# Reading a minibinder interface, edit by edit

The target is a response regulatory domain-containing protein from unclassified Elusimicrobiota.

Target sequence: MAFFSTPKRLKPLILHIDDSEDVLMVTEVMLKQVGLDVIGSPRPDEMIPLAEKHGPDLILLDVLMPDVSGYIVCRRLKDNAKTKAIPVIMATSEDTVKDIEKALSYYGANEYIIKPFTVEKLKAKIAKFLTLPDS

Starting minibinder: SSAENVAQMRRLLELLLDGAEYGITPDELAALVAEIEAFREQVRGERLSPKQARDHESVFRNLEAQIADVRESIRERQRRARQ

Computed backbone of the complex, before any changes:
Amino acid sequence: MAFFSTPKRLKPLILHIDDSEDVLMVTEVMLKQVGLDVIGSPRPDEMIPLAEKHGPDLILLDVLMPDVSGYIVCRRLKDNAKTKAIPVIMATSEDTVKDIEKALSYYGANEYIIKPFTVEKLKAKIAKFLTLPDS
Amino acid sequence: SSAENVAQMRRLLELLLDGAEYGITPDELAALVAEIEAFREQVRGERLSPKQARDHESVFRNLEAQIADVRESIRERQRRARQ
């Protein structure tokens, strides 16, 4: 129930960047299950253009990608006036979670989620930033 | 083929999530788990690039996590029914 403002769209929109098309597929299925829309891209260089074009309500961003760290991409989002207000959840592994405090403070990420994540874990993390549709 | 594998992964994930939502029985879950395991073994026998293999394995790890959540849900339901 929204008490403060009219949402800018009926279904919140997630932008998801991960170099694995299989992970993009899995996440799309899970997000659709909980009433959210998603734009997925395997290319980190598409992050800023897509975020500016679509104005997503939240960004889900993989940490480990072959050519660029998701942390660097997150920093770029937060340094960009058009995108810095968009919440960013970093998708990380157990192997990299030890440095999470640095990731949040230094790179500006708003939250993290540890892979593999279930529908319930994903829903809980997104709910910290968005009012989820009734399902 | 890789495209066929992705389509099958999507189908299995959708079946698992739908089953969790609509109250899959232990026998139904066991059958679905057996199907997932058979598919995983089939994929291991394929010639995949290192990237394809890593990507497919990420999906199987996600399916394992979803199965664990569904099993716990079933155990909790059964425990309550005995009360």
């Amino acid at each position: 129930m929204a008490f403060f403002s009219t949402p800018k769209r009926l279904k919140p929109l997630i932008l998801h960047i991960d170099d694995s098309e299989d992970v993009l597929m899995v996440t799309e299925v899970m997000l659709k299950q909980v009433g959210l829309d998603v734009i997925g891209s395997p290319r980190p260089d598409e992050m800023i253009p897509l975020a500016e074009k679509h104005g997503p309500d939240l960004i889900l961003l993989d940490v480990l990608m072959p050519d660029v760290s998701g942390y660097i991409v997150c920093r770029r989002l937060k340094d960009n006036a058009k995108t810095k207000a968009i919440p960013v959840i970093m998708a990380t592994s157990e192997d990299t979670v030890k440095d999470i405090e640095k990731a949040l403070s230094y790179y500006g990420a708003n939250e993290y989620i540890i892979k593999p994540f279930t529908v319930e874990k994903l829903k809980a993390k997104i709910a910290k930033f968005l009012t989820l549709p009734d399902s | 083929s890789s495209a066929e594998n992705v389509a099958q992964m999507r189908r299995l994930l959708e079946l698992l999530l739908d089953g969790a939502e609509y109250g899959i029985t232990p026998d139904e879950l066991a059958a679905l788990v057996a199907e997932i395991e058979a598919f995983r073994e089939q994929v291991r026998g394929e010639r995949l690039s290192p990237k394809q293999a890593r990507d497919h394995e990420s999906v199987f790890r996600n399916l394992e996590a979803q199965i664990a959540d569904v099993r716990e849900s079933i155990r909790e339901r059964q425990r309550r029914a005995r009360q």

Every structure and outcome here is a computed prediction, untested by experiment.

## 1. D55E and D69L

The binder's Asp55 hydrogen-bonds to target Ser20 and lies against Asp22, while its Asp69 hydrogen-bonds to target Thr118. Would you rate D55E with D69L as positive, negative or neutral for affinity?

Strongly negative, by prediction, so the starting sequence remains the working design. Both new side chains touch the same partners, but neither hydrogen bond survives, and Glu55 still faces a like charge. Either edit could be responsible.

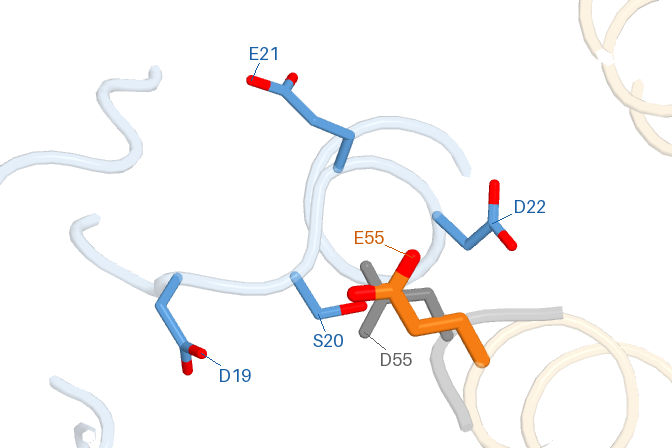
D55E beside target Asp19, Ser20, Glu21 and Asp22, with the old side chain gray, the new one orange and target residues blue. Each close-up shows one of several predicted models, with close polar atoms joined by dashes; some don't hold up in repeat predictions, and the text doesn't count them.

## 2. H56K

The binder's His56 hydrogen-bonds to target Asp22 through both side chain and backbone. Can you tell me whether H56K gains or loses affinity?

It loses a great deal of predicted affinity. Lys56 forms a salt bridge with Asp22, but the binder shifts, and its first helix lets go of target Met30, Gln33 and Val119. A flexible chain may seat the binder less well than a ring, even with a complementary charge.

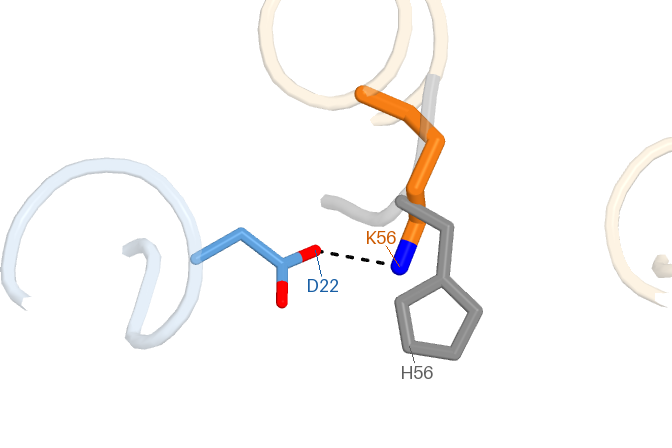
H56K beside target Asp22.

## 3. A30D and H56L

Binder Ala30, on the second helix, has no steady target contact, while His56 holds target Asp22. Is binding enhanced by A30D with H56L?

No, predicted binding is diminished. The binder's Asp30 stays clear of the target, and Leu56 only grazes Asp22. Leucine is plausibly a poor partner for that carboxylate, though A30D may contribute.

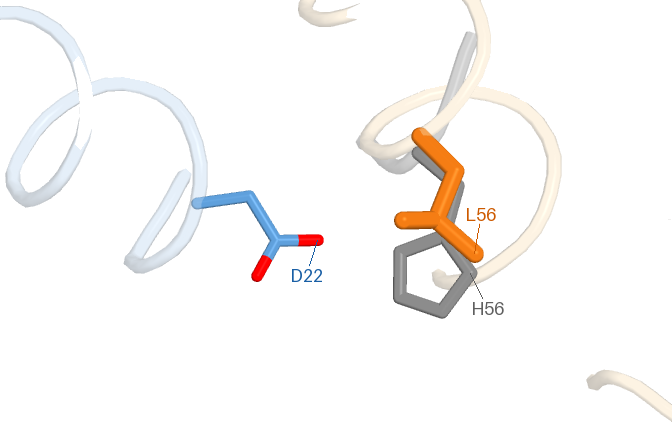
H56L beside target Asp22.

## 4. Q66F

Binder Gln66 rests on target Thr118. Is it true that Q66F would leave binding unaffected?

No, predicted binding drops. Phe66 lies against target Val119 and the pose shifts, with binder Leu17 losing Met30 and Val119. The bulky ring seems to gain its contact at a neighbor's expense.

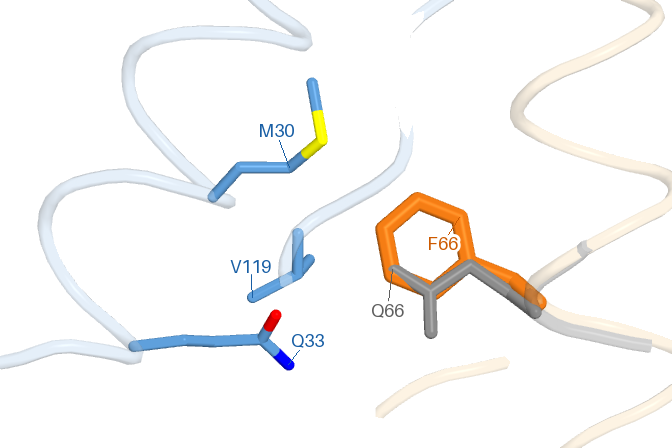
Q66F with target Met30, Gln33 and Val119, the old binder laid onto the new pose.

## 5. V6L and N62M

Binder Val6 touches target Met25. Binder Asn62 touches Val26 and hydrogen-bonds to the backbone of Phe117. Do V6L and N62M reduce the hold on the target?

No, the modelled hold becomes firmer, and both edits enter the working design. Leu6 adds contact with target Asp22. Met62 gives up the hydrogen bond but spreads across Val26, Met30, Pro116 and Phe117. That hydrophobic patch should suit a long, flexible, nonpolar side chain, although this step cannot divide the credit.

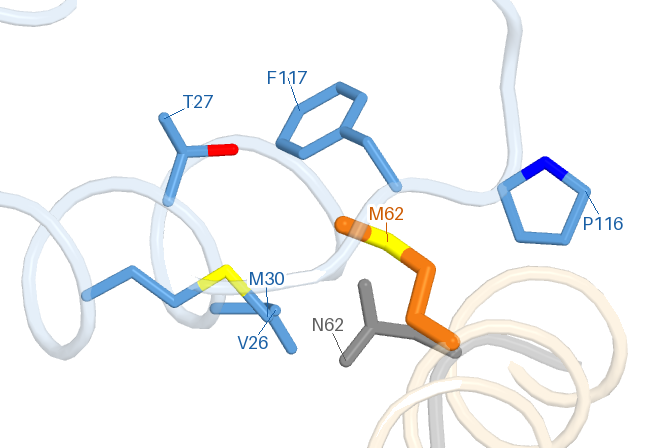
N62M among target Val26, Thr27, Met30, Pro116 and Phe117.

## 6. D69F

Binder Asp69 leans on target Thr118 and hydrogen-bonds to it. How would you rate D69F for affinity: positive, negative or neutral?

Positive, in the prediction, and the edit is carried forward. Phe69 settles against target Glu120, and binder Gln66 gains a hydrogen bond to that same glutamate. Removing a negative charge near Glu120 may help, as may the ring's broad surface. The bond to Thr118 looks dispensable, which turns suspicion in step 1 toward D55E, although leucine need not behave like phenylalanine.

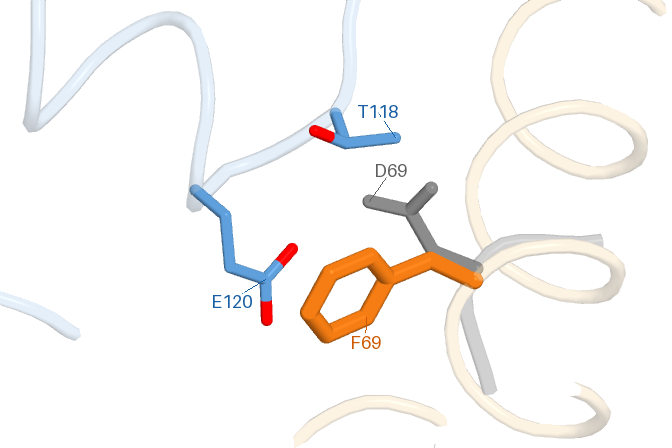
D69F with target Thr118 and Glu120.

## 7. R61E and Q66M

Binder Arg61 lies on target Pro116. Gln66 touches Thr118 and hydrogen-bonds to both Glu120 and the Val119 backbone. With R61E and Q66M, is affinity gained or lost?

Predicted affinity falls sharply, so the working design stands. Glu61 still touches Pro116, and Met66 contacts Met30, Thr118 and Val119, but both hydrogen bonds disappear. Nonpolar contact probably cannot replace the glutamine's amide, though the charge reversal at 61 may also cost something.

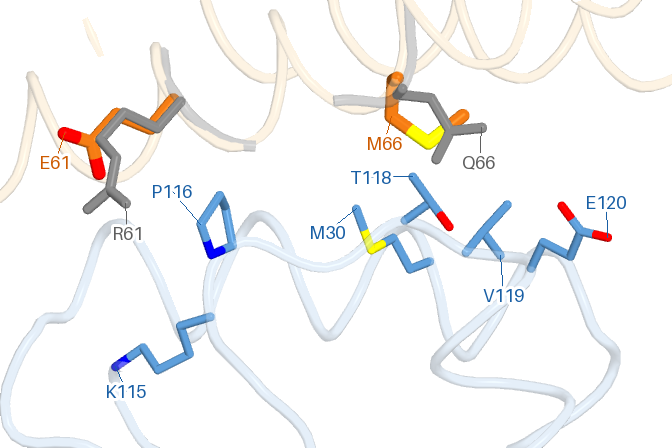
Q66M and R61E with target Met30, Lys115, Pro116, Thr118, Val119 and Glu120.

## 8. L13F and D18L

Binder Leu13 sits on target Val26 and Val29, and binder Asp18 just brushes Gln33. Do L13F and D18L enhance binding?

No, predicted binding is essentially unaltered, and neither edit is kept. Phe13 retains Val26 and trades Val29 for Met30, while Leu18 finds no steady partner. One hydrophobic contact apparently substitutes for another.

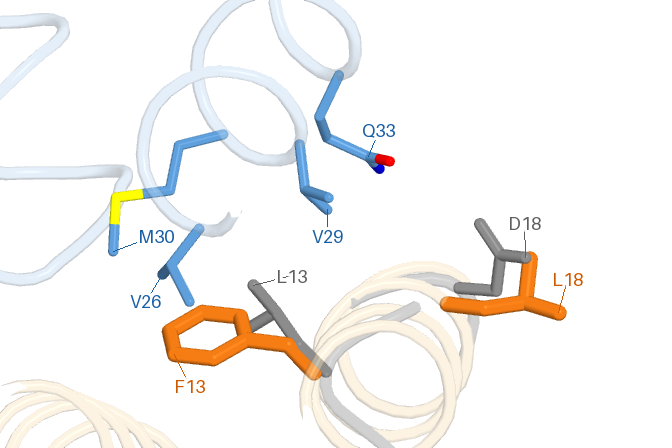
L13F and D18L with target Val26, Val29, Met30 and Gln33.

## 9. M9Y and E14R

The binder's Met9 and Glu14 only skim target Met25 and Val29, respectively. Would M9Y with E14R leave binding unaffected?

No, binding is expected to drop. Tyr9 now rests on Met25 and Arg14 hydrogen-bonds to Gln33, yet binder His56 loses its hydrogen bonds to target Asp22. The additions on the first helix may disturb how the third sits.

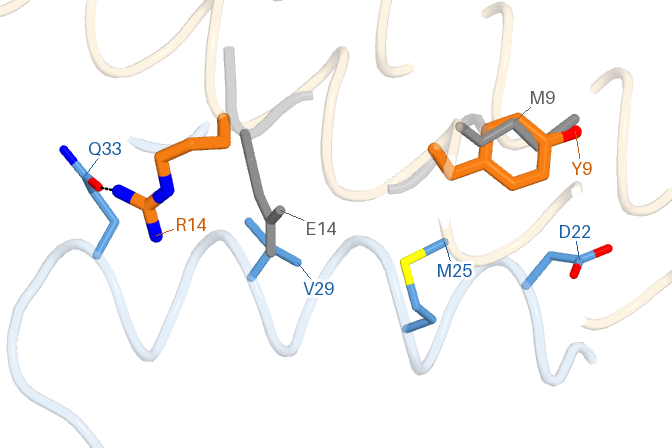
M9Y and E14R with target Asp22, Met25, Val29 and Gln33.

## 10. M9W and D55K

Binder Met9 has only light contact with target Met25, while Asp55 lies against Ser20 and the like-charged Asp22. May I ask whether M9W with D55K loosens the hold?

Yes, the predicted hold is greatly reduced. Trp9 adds no real contact, and Lys55 hardly reaches the acidic loop it might be expected to attract. Binder Lys51 also loses its salt bridge and hydrogen bond to target Asp19. Perhaps fit at 55 matters more than charge, but the tryptophan could share the blame.

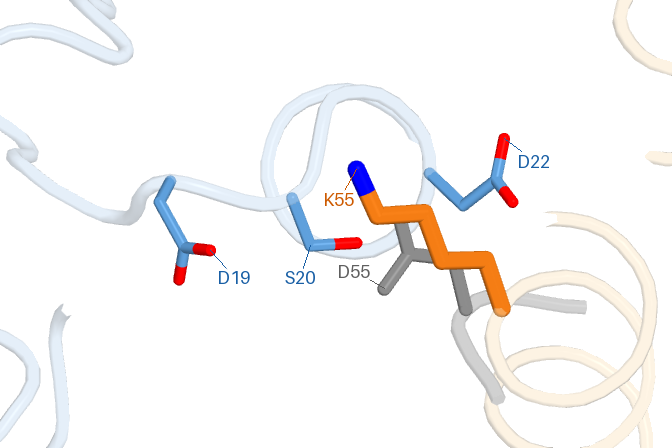
D55K with target Asp19, Ser20 and Asp22.

## 11. R75A

Binder Arg75, on the third helix, makes no lasting contact with the target. Is R75A positive, negative or neutral for affinity?

Neutral, as modelled, and the working design keeps its arginine. Ala75 makes no contact either, so the position probably lies too far away to matter.

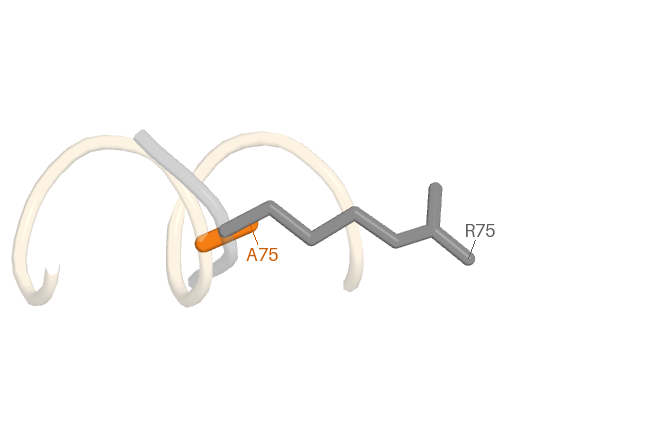
R75A, with no target residue close enough to be drawn.

## 12. L6V and H56Y

Binder Leu6 touches target Asp22 and Met25, and His56 hydrogen-bonds to Asp22. Can you say whether L6V with H56Y gains or loses affinity?

Neither, by prediction, and the pair is set aside. Val6 retains only Met25, while Tyr56 lies against Asp22 without hydrogen-bonding. Since lysine and leucine fared worse at 56, a ring may matter more than those bonds. The result also hints that Met62 supplied most of the gain in step 5, unless the two edits here offset each other.

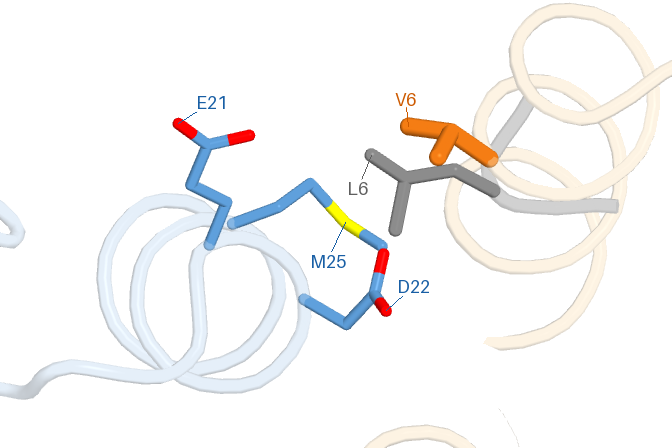
L6V with target Glu21, Asp22 and Met25.

## 13. V59D and R61Q

Binder Val59 sits against target Asp22 and Val26, and Arg61 against Pro116. Is binding enhanced by V59D with R61Q?

No, predicted binding is greatly diminished. Gln61 keeps Pro116, but Asp59 puts a negative charge between target Asp22 and the nonpolar Val26, and binder His56 loses its backbone hydrogen bond. Repulsion and the cost of burying a charge are likely causes, though R61Q is not tested alone.

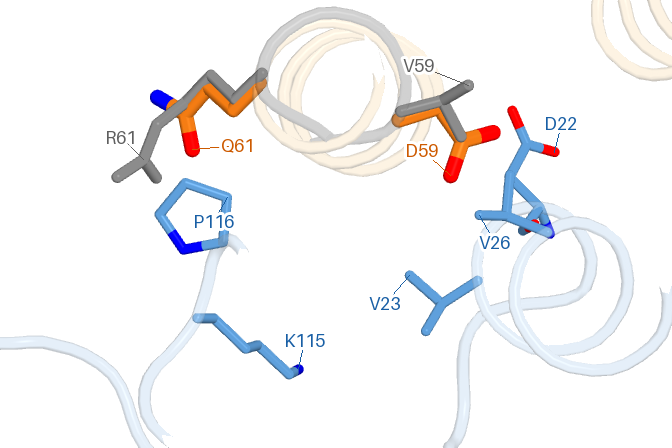
V59D and R61Q with target Asp22, Val23, Val26, Lys115 and Pro116.

## 14. Y22H and V59G

Binder Tyr22 has no steady target contact, while Val59 touches the target's Asp22 and Val26. Is it true that Y22H with V59G would leave binding unaffected?

No, predicted binding rises, and both edits join the working design. His22 stays clear of the target, and Gly59 scarcely meets it. Elsewhere, binder Leu6, Met9 and His56 gain contact with target Glu21, Met25 and Asp22, respectively, while some interactions lapse, including the salt bridge from Lys51. Removing the valine side chain may let the helices settle differently, but the contacts do not clearly explain the gain or assign it to one edit.

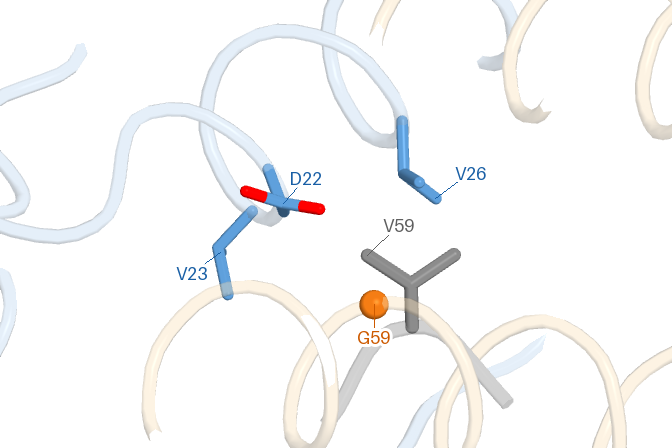
V59G with target Asp22, Val23 and Val26.

## 15. D55A and Q66D

Binder Asp55 rests on target Ser20, near Asp22. Gln66 touches Thr118 and bonds to Glu120 and the Val119 backbone. Do D55A and Q66D weaken the hold?

Yes, the computed hold is much weaker. Ala55 makes almost no contact, and Asp66 keeps only the backbone bond. The pose shifts, breaking hydrogen bonds from binder Glu21 to target Gln33 and from binder Lys51 to target Asp19. An acid near Glu120 is probably unwelcome, and alanine may be too small to support the loop around Ser20.

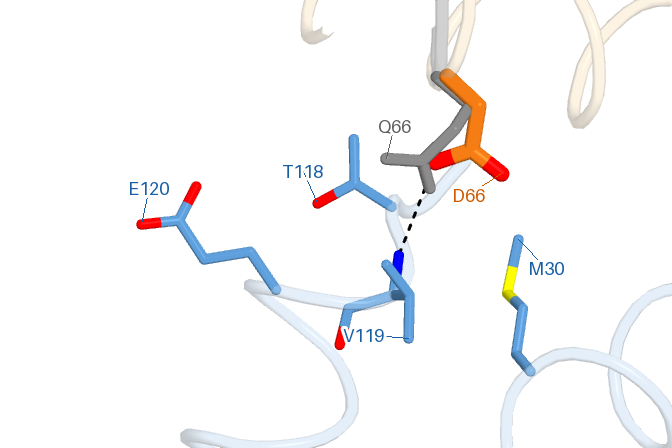
Q66D with target Met30, Thr118, Val119 and Glu120.

## 16. E14D and M62G

Binder Glu14 grazes target Val29, while Met62 covers Val26, Met30, Pro116 and Phe117. Would you rate E14D with M62G as positive, negative or neutral?

Negative for predicted affinity, so neither edit is kept. Asp14 grazes Val29 much as before, but Gly62 retains only a trace of contact with Pro116, and binder Gln66 slips off Thr118. Uncovering the hydrophobic patch is the likeliest cause.

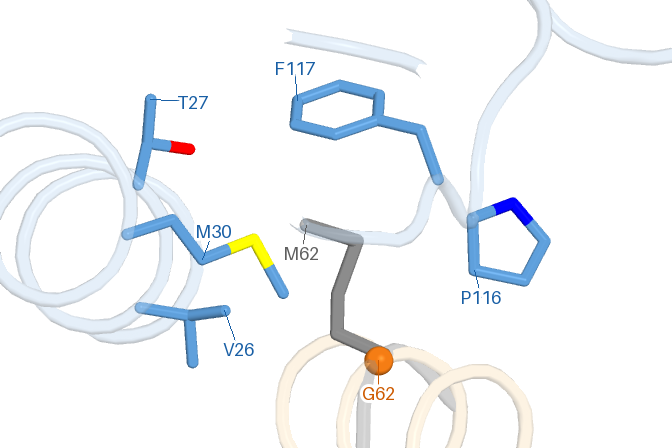
M62G with target Val26, Thr27, Met30, Pro116 and Phe117.

## What this target wants

The best design comes from step 14 and carries V6L, Y22H, V59G, N62M and D69F. It is predicted to bind far better than the starting design, with a confidently modelled interface.

Final sequence: SSAENLAQMRRLLELLLDGAEHGITPDELAALVAEIEAFREQVRGERLSPKQARDHESGFRMLEAQIAFVRESIRERQRRARQ

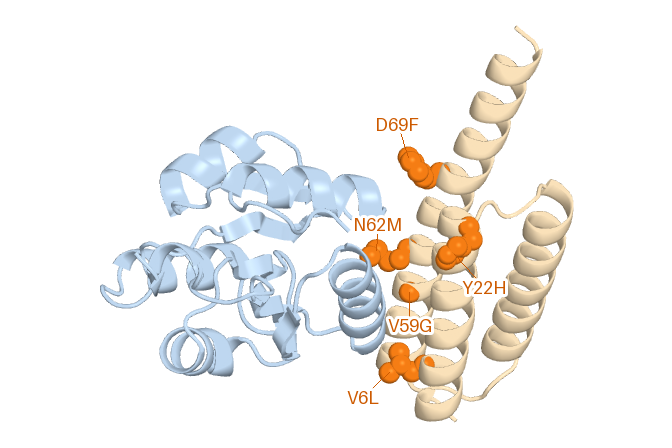
The final complex, with the target pale blue, the binder pale orange and side chains that differ from the start as orange spheres.

The predictions favor a nonpolar center. Binder Leu6, Met9, Leu13 and Leu17 line the target helix bearing Met25, Val26, Val29 and Met30, and Met62 spans from that helix to Pro116 and Phe117. Around them, binder Arg10 pairs with target Glu28, binder Glu21 bonds to Gln33, and binder Lys51 bonds to the Asp19 backbone.

Near target Glu120, the predictions favor glutamine at binder position 66 and phenylalanine over aspartate at 69. Near target Asp22, they favor a ring at 56, a small uncharged residue at 59 and the original aspartate at 55. Every replacement at 55 or of Arg61 accompanies a large predicted loss, though always alongside another edit.

They argue against acids at 59 or 66, hydrophobic replacements at 66 and stripping the side chain from 62. They also caution against adding lysine at 55 or 56 simply because the target is acidic there: a side chain apparently has to fit without disturbing its neighbors.